Designing a minibinder against a CENP-V/GFA domain-containing protein

The starting design is an 81-residue minibinder that lays a loop and two helices against the strands of its target, a CENP-V/GFA domain-containing protein.

Target sequence: MTESLTPHLTRCHCGAVQARVLLPNAISAQRCNCSMCNSVGFVHVIVPAHRFELIQGEQDLTTYTFNTGVAKHTFCKHCGVKPFYTPRSNPDGFSVNLHCLTIQPAQVTIEDFDGQNWEANAGALKHLSE

Starting binder sequence: GHNRRFGGQEVSLDDYLRYLEDIYDRLDPEQALQVIRDERTQYFRINPNATRAERRRFRREARRLIRELRRRVRAQRRRQQ

In silico complex, binder last:
Amino acid sequence: MTESLTPHLTRCHCGAVQARVLLPNAISAQRCNCSMCNSVGFVHVIVPAHRFELIQGEQDLTTYTFNTGVAKHTFCKHCGVKPFYTPRSNPDGFSVNLHCLTIQPAQVTIEDFDGQNWEANAGALKHLSE
Amino acid sequence: GHNRRFGGQEVSLDDYLRYLEDIYDRLDPEQALQVIRDERTQYFRINPNATRAERRRFRREARRLIRELRRRVRAQRRRQQ
């Protein structure tokens, strides 16, 4: 049962940072309860690197890291919006902000993910960047 | 090789055109024009095995969208002056 992939555009508010992402028609997105995700209002669409391409704005990104530094939180330096970043769970892939997609896939299920119990739960996300 | 961005993942012409139409419908005309101009140059890199007929259809449809967006941008600027 091969799913077809279609392109979607994620962008910051001002448009300086834009990326194309290939997504199936039905996706599962993860809402994480950690302080960073709550502060930003980020809902995760995790994809492998081969489904993601930065179109423009590499020089307009600013990066925030903390704790282990594994996660690379990238924001538009002009408008502050976070259209995607390199998540701790999938450092060889990308997490795309569901709310920054110009058009979402037709079927989106948002699931709660307990990021406050990282060690117990992060393994469940690994397959999403494979 | 070295220039691959999607790891060789091709996107059908119909899906790519739908993507451009979605951009056309959803973004402010100036932003849509900028995005579609950029995406026009990327289709052939993403789809190196596109047929001559597919390439002609893509160019025709992208040009149609860009032409219409230029008209909308001009009308929008007159309304704002």

In the binder's opening loop, Phe6 rests among target Arg20, Leu22 and residues 51 to 53. The first helix sets Tyr19 against target Pro7, His8 and Leu9. The second forms salt bridges from Glu39 to target Arg20 and from Arg45 to target Glu53. All structures and effects on binding here are computed, not measured, with outcomes reflecting how a prediction rates each interface.

Each trial mutates the running best, at first the starting design, and only mutations that rank higher are carried forward.

1. Binder Val35 grazes target Leu9 and Gln18, while binder Glu39 pairs with target Arg20. What follows from changing valine 35 to leucine and glutamate 39 to tyrosine? Result: The variant ranks lower and cannot be placed reliably on the target. Losing the salt bridge is a plausible cause, though this trial cannot separate the mutations.

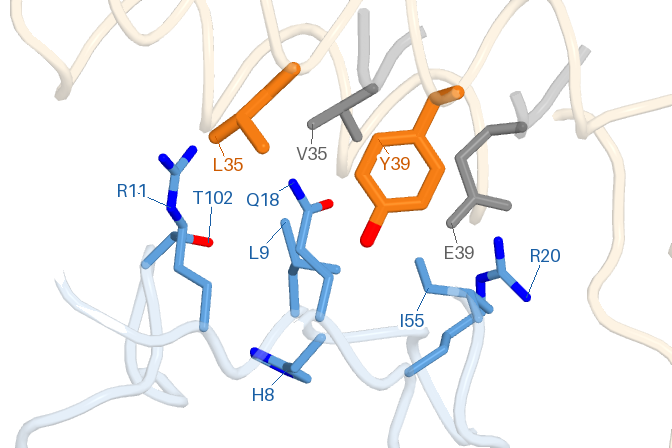
Valine 35 to leucine and glutamate 39 to tyrosine, with old side chains gray, new ones orange, and target residues including Leu9, Gln18 and Arg20 blue. In every panel, a dashed line is a polar contact in that particular model; the description keeps to bonds found in a majority of the models.

2. Binder Arg26 lies against target Thr102 and Ile103. How does arginine 26 to methionine fare? Result: The mutation is predicted to be tolerated, without gain. Methionine touches the same pair, suggesting that a long side chain matters more here than charge.

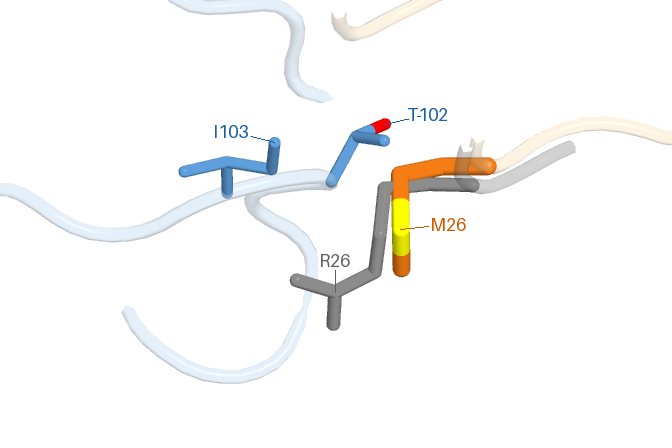
Arginine 26 to methionine, beside target Thr102 and Ile103.

3. Binder Phe6 contacts target Arg20, Leu22, Arg51, Phe52 and Glu53, and binder Gln9 meets target Leu5 and Leu22. What about phenylalanine 6 to tyrosine with glutamine 9 to leucine? Result: The ranking hardly moves. Tyrosine hydrogen-bonds to target Arg20 and rests on Leu22 and Arg51, while leucine keeps only target Leu5. The new bond may offset the reduced packing.

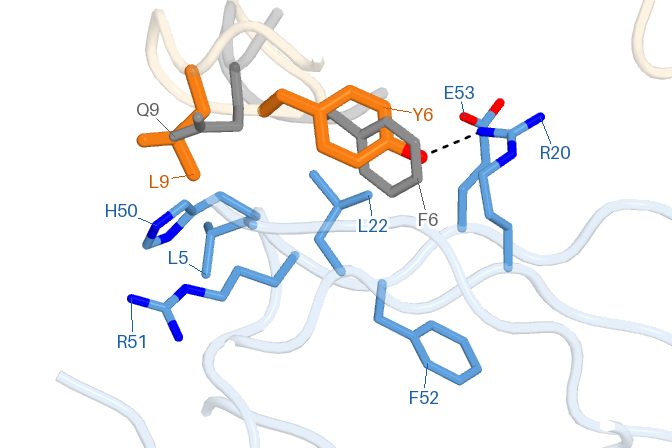
Phenylalanine 6 to tyrosine and glutamine 9 to leucine, with target Leu5, Arg20, Leu22 and Arg51.

4. What does glutamate 39 to tyrosine do alone, replacing the binder's salt-bridge partner for target Arg20? Result: It is predicted to be damaging, and again no dependable placement emerges. A bulky, neutral ring probably cannot stand in for a carboxylate beside the positive arginine.

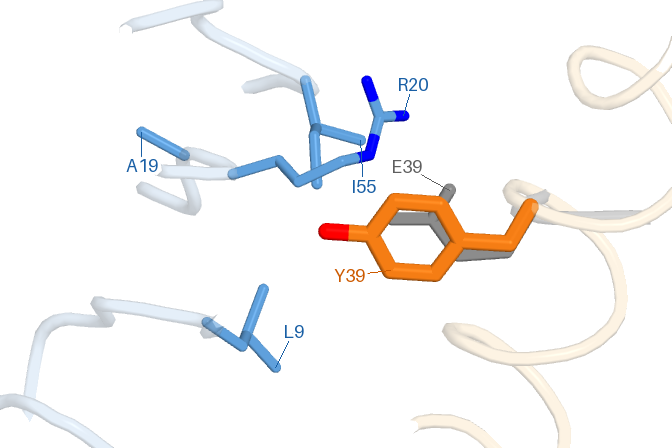
Glutamate 39 to tyrosine, with the variant laid onto the earlier design's pose near target Arg20 and Ile55.

5. Binder Gln42 only brushes target Arg20 and Glu53. Does adding a charge, through glutamine 42 to glutamate, matter? Result: The variant ranks about level with the running best. Glutamate forms a salt bridge with target Arg20 but sits near the negative target Glu53, so attraction and repulsion may cancel. Binder Val11 also loses touch with target Leu22.

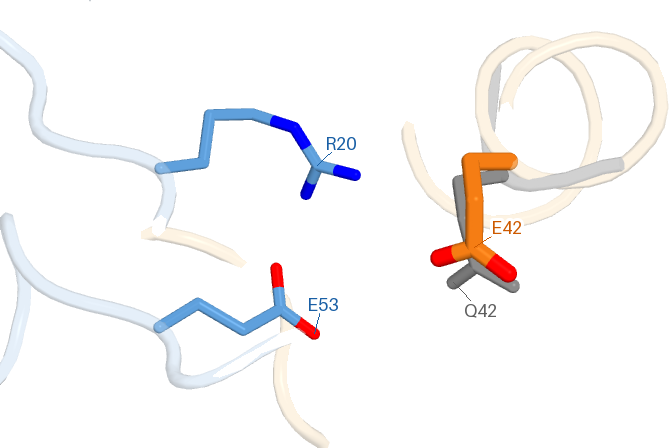
Glutamine 42 to glutamate, with target Arg20 and Glu53.

6. Binder Arg5 leans on target Glu53, and binder Phe6 occupies the patch around target Leu22 and Phe52. What comes of arginine 5 to asparagine with phenylalanine 6 to methionine? Result: Together they are neutral by the score. Asparagine makes no lasting contact, while methionine keeps all the ring's partners except target Arg20. A neutral pair need not mean that each mutation is neutral.

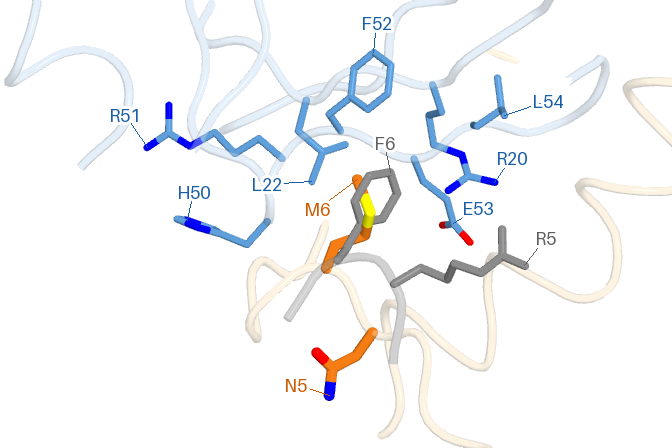
Arginine 5 to asparagine and phenylalanine 6 to methionine, near target Leu22, Phe52 and Glu53.

7. Binder His2 has no stable contact, and binder Tyr16 skims target Pro7 and Arg20. How does the design respond to histidine 2 to tyrosine and tyrosine 16 to tryptophan? Result: It ranks higher and becomes the running best. Tyr2 settles against target Leu54, Glu58, Leu61, Phe84 and Phe94, while Trp16 makes fuller contact with target Pro7 and Arg20. Both larger rings probably bury more nonpolar surface, but neither can be credited alone.

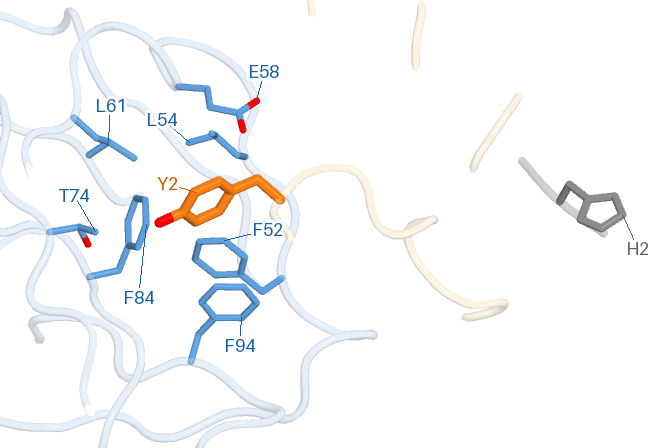
Histidine 2 to tyrosine, with the old binder laid onto the new pose near target Leu54, Leu61, Phe84 and Phe94.

8. Binder Arg45 pairs with target Glu53 while lying near the like charge of target Arg20. What is the effect of arginine 45 to lysine? Result: The variant is inferior by the score. Lysine holds no steady contact, and binder Ile23 leaves target Leu9. Positive charge alone seems insufficient; the bridge may need arginine's reach and broad hydrogen-bonding tip.

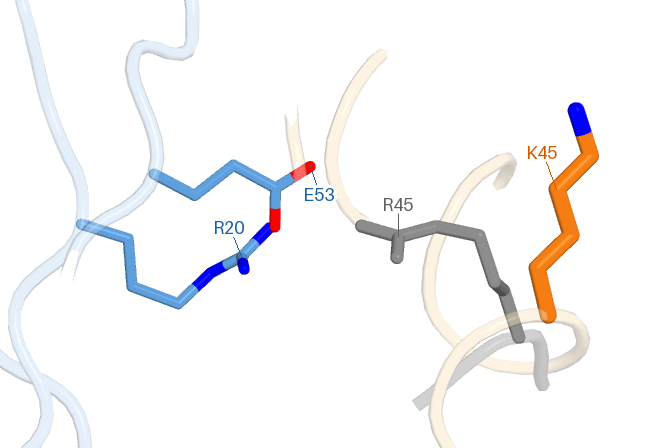
Arginine 45 to lysine, with target Arg20 and Glu53.

9. Binder Phe6 still covers the patch around target Leu22 and Phe52. Where does phenylalanine 6 to leucine rank? Result: It ranks about the same, although leucine makes no persistent contact. Binder Glu39 gains target Ile55, while binder Gln9 and Ile23 lose target Leu22 and Leu9, respectively. The contacts do not explain why the ranking holds.

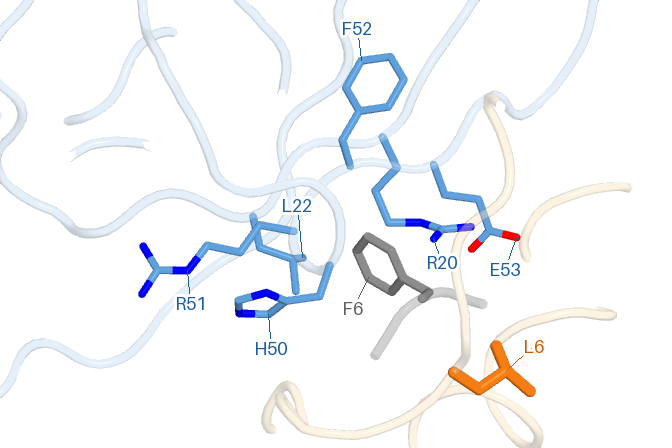
Phenylalanine 6 to leucine, near target Leu22, Arg51 and Phe52.

10. Binder Asp22 touches target Ile103, and binder Glu39 bridges to target Arg20. What happens with aspartate 22 to glycine plus glutamate 39 to tyrosine? Result: The design ranks far lower, with no trustworthy bound arrangement. The missing carboxylate is again suspect, and flexible glycine may also loosen the first helix.

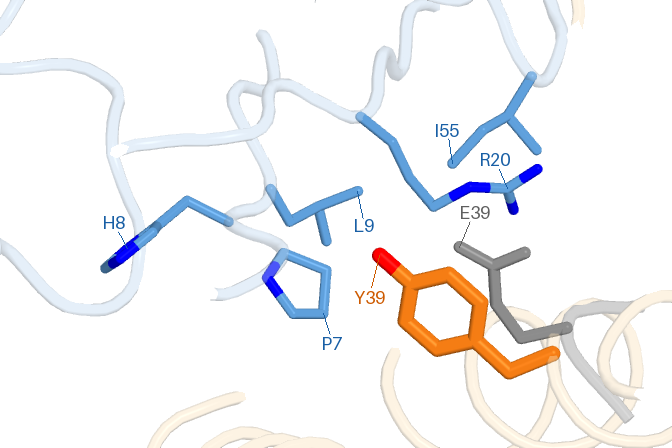
Glutamate 39 to tyrosine, with target Leu9, Arg20 and Ile55.

11. Binder Phe6 meets target Arg20, Leu22 and residues 51 to 53. How does phenylalanine 6 to methionine fare by itself? Result: The mutation is predicted to be advantageous and joins the running best. Methionine keeps those partners and adds a backbone hydrogen bond with target Glu53, while binder Glu39 picks up target Ile55. A flexible, unbranched chain may follow this surface better than a rigid ring.

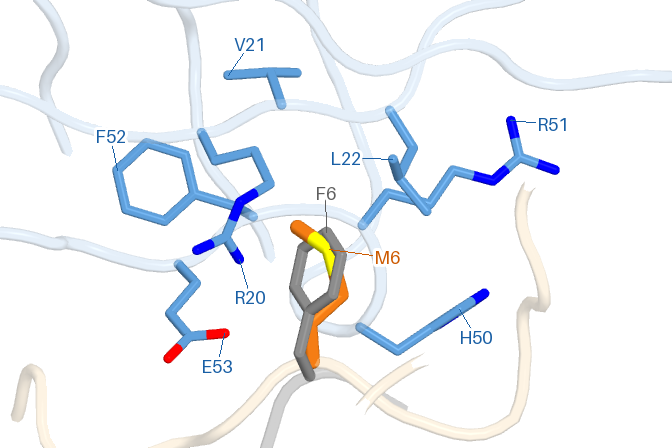
Phenylalanine 6 to methionine, among target Arg20, Leu22, Arg51, Phe52 and Glu53.

12. In the first helix, binder Asp15 rests on target Thr6. What does aspartate 15 to leucine bring? Result: The ranking is essentially unchanged. Leucine only grazes target residues 4 to 7, so its nonpolar bulk apparently finds little to fill.

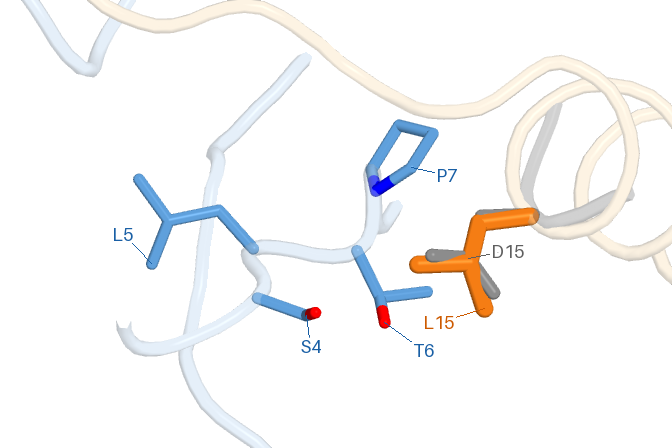
Aspartate 15 to leucine, beside target Ser4, Leu5, Thr6 and Pro7.

13. And what of aspartate 15 to alanine, at that same contact with target Thr6? Result: Superior by the score, this variant becomes the running best. Alanine keeps the contact, though binder Ile23 loses target Leu9. No new contact explains the gain; a small, helix-favoring residue may simply suit the position.

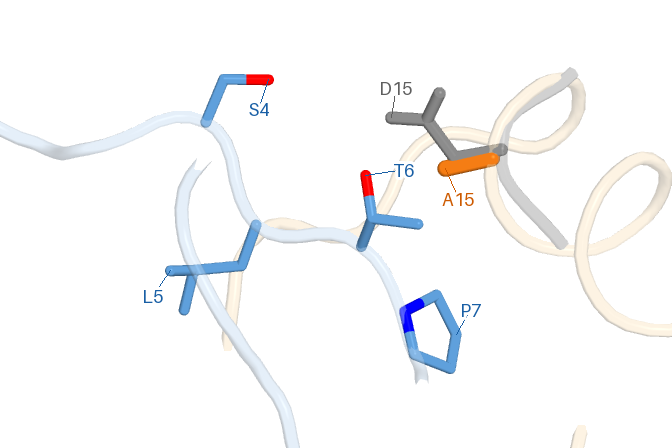
Aspartate 15 to alanine, beside target Thr6 and Pro7.

14. Binder Arg5 now lacks a steady partner, while binder Arg45 pairs with target Glu53 near target Arg20. What follows from arginine 5 to asparagine and arginine 45 to glutamate? Result: The pair is predicted to be severely damaging. Asparagine brushes target His50 and glutamate holds nothing, although binder Val11 gains target Leu5 and binder Gln42 hydrogen-bonds to target Arg20. Reversing the charge that faced target Glu53 probably contributes.

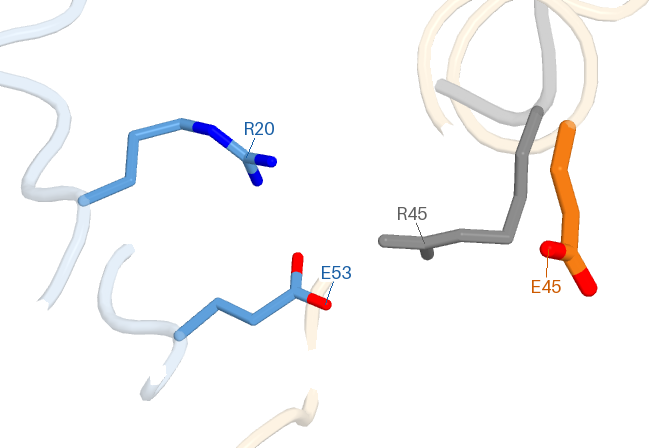
Arginine 45 to glutamate, with target Arg20 and Glu53.

15. With binder Arg5 making no lasting target contact, what does arginine 5 to asparagine do alone? Result: It ranks lower. Asparagine has no steady partner either, so the contacts offer no explanation. The drop is smaller than in trial 14, implying that the mutation at position 45 adds harm of its own there.

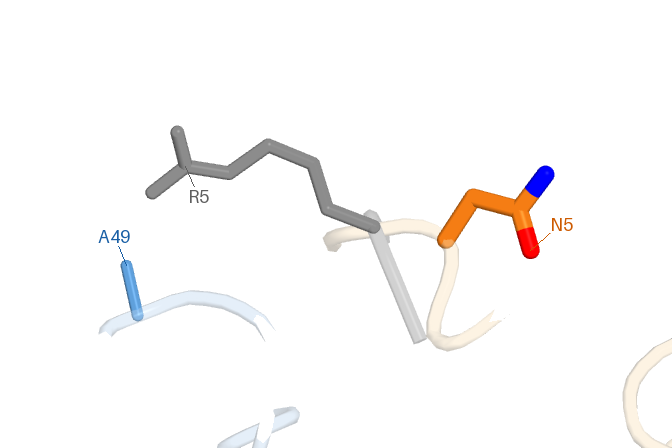
Arginine 5 to asparagine, with target Ala49.

16. Binder Met6 covers the patch around target Leu22, and binder Trp16 lies on target Pro7 and Arg20. What if both revert, methionine 6 to phenylalanine and tryptophan 16 to tyrosine? Result: The variant is far inferior by the score. Phenylalanine keeps the same partners, but tyrosine loses target Arg20. New hydrogen bonds (binder Tyr2 to target Leu54 through their backbones, binder Gln34 to target Gln18) and contact between binder Arg26 and target Thr102 do not compensate. Methionine's fit and tryptophan's breadth may both be missed.

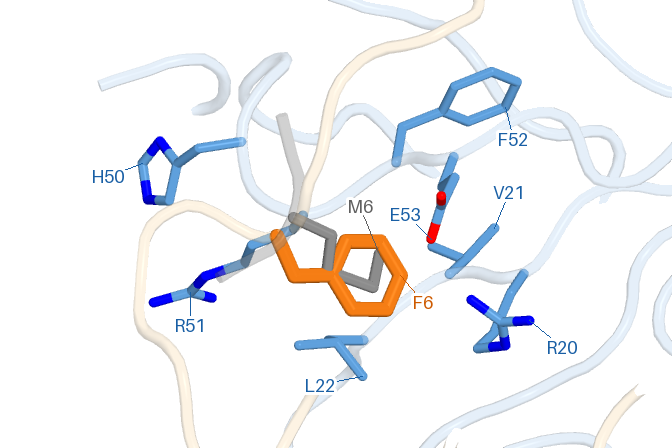
Methionine 6 to phenylalanine, among target Arg20, Leu22 and Phe52.

17. Binder Ala15 touches target Thr6, next to binder Trp16 on target Pro7 and Arg20. How do alanine 15 to aspartate and tryptophan 16 to tyrosine fare together? Result: They rank far lower. Aspartate retains target Thr6 and tyrosine keeps only target Pro7, while binder Ile46 gains target Arg20. This drop and the previous one share the loss of tryptophan, which suggests that it matters, though neither trial isolates it.

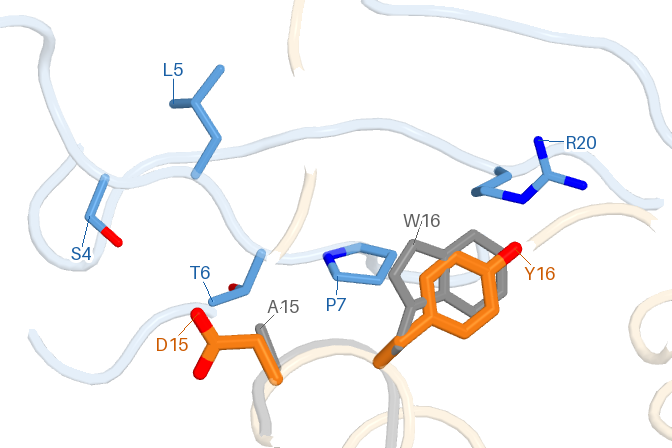
Alanine 15 to aspartate and tryptophan 16 to tyrosine, with target Thr6, Pro7 and Arg20.

18. Binder Met6 spans target Arg20, Leu22 and residues 51 to 53. What does methionine 6 to leucine change? Result: The prediction is that it damages the interface. Leucine retains only target Leu22, probably because its shorter, branched chain cannot stretch across the patch.

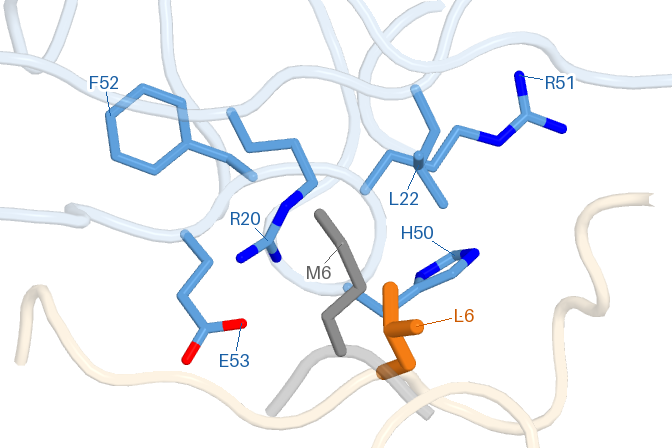
Methionine 6 to leucine, near target Arg20, Leu22 and Glu53.

19. Binder Arg26 rests against target Ile103. How does arginine 26 to asparagine compare? Result: It ranks below the running best. Asparagine still touches target Ile103, so the contacts leave the drop unexplained. Since methionine is tolerated in trial 2, length or helix preference may be what counts.

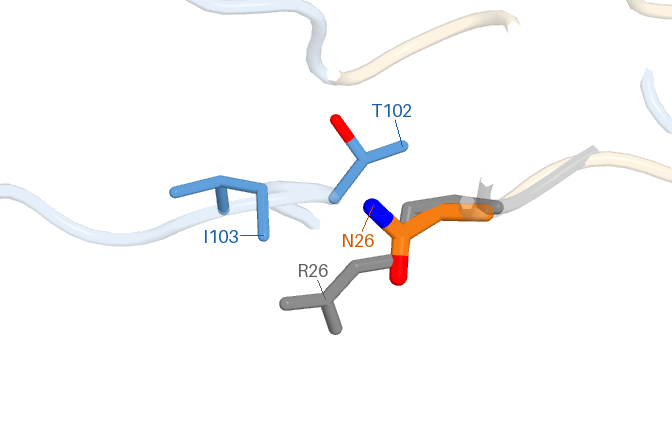
Arginine 26 to asparagine, beside target Thr102 and Ile103.

The best design overall comes from trial 13. It carries histidine 2 to tyrosine, phenylalanine 6 to methionine, aspartate 15 to alanine and tyrosine 16 to tryptophan. It ranks far higher than the start, and its interface is predicted with confidence.

Final binder sequence: GYNRRMGGQEVSLDAWLRYLEDIYDRLDPEQALQVIRDERTQYFRINPNATRAERRRFRREARRLIRELRRRVRAQRRRQQ

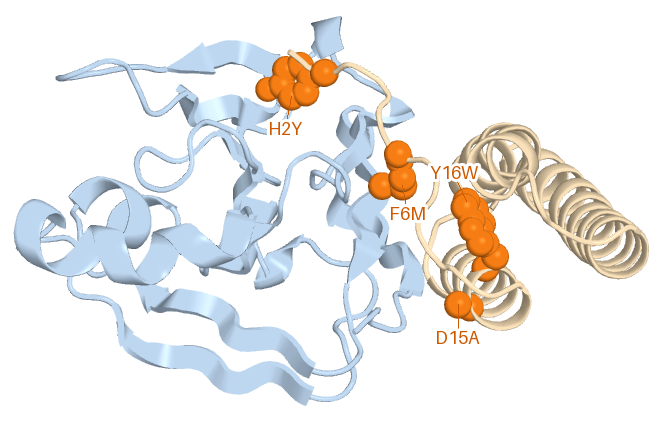
The whole final complex, with the target pale blue, the binder pale orange and side chains that differ from the start as orange spheres.

Against this target, the predictions favor broad packing combined with specific charge pairs. The packing comes from a flexible methionine at binder position 6, across target Arg20, Leu22 and residues 51 to 53, and from two aromatics introduced together: Tyr2 on the largely nonpolar patch around target Leu54 and Phe84, and Trp16 over target Pro7 and Arg20. The charge pairs join binder Glu39 to target Arg20 and binder Arg45 to target Glu53. The predictions also favor a small alanine at binder position 15, a long side chain at 26 and, for unclear reasons, arginine over asparagine at 5. Binder Tyr19, Gln31 and Gln34 supply further contacts whose importance is untested.

The binder changes to avoid, by these predictions, are tyrosine at 39, lysine or glutamate at 45, asparagine at 5 or 26, leucine or phenylalanine in place of Met6, and probably tyrosine in place of Trp16.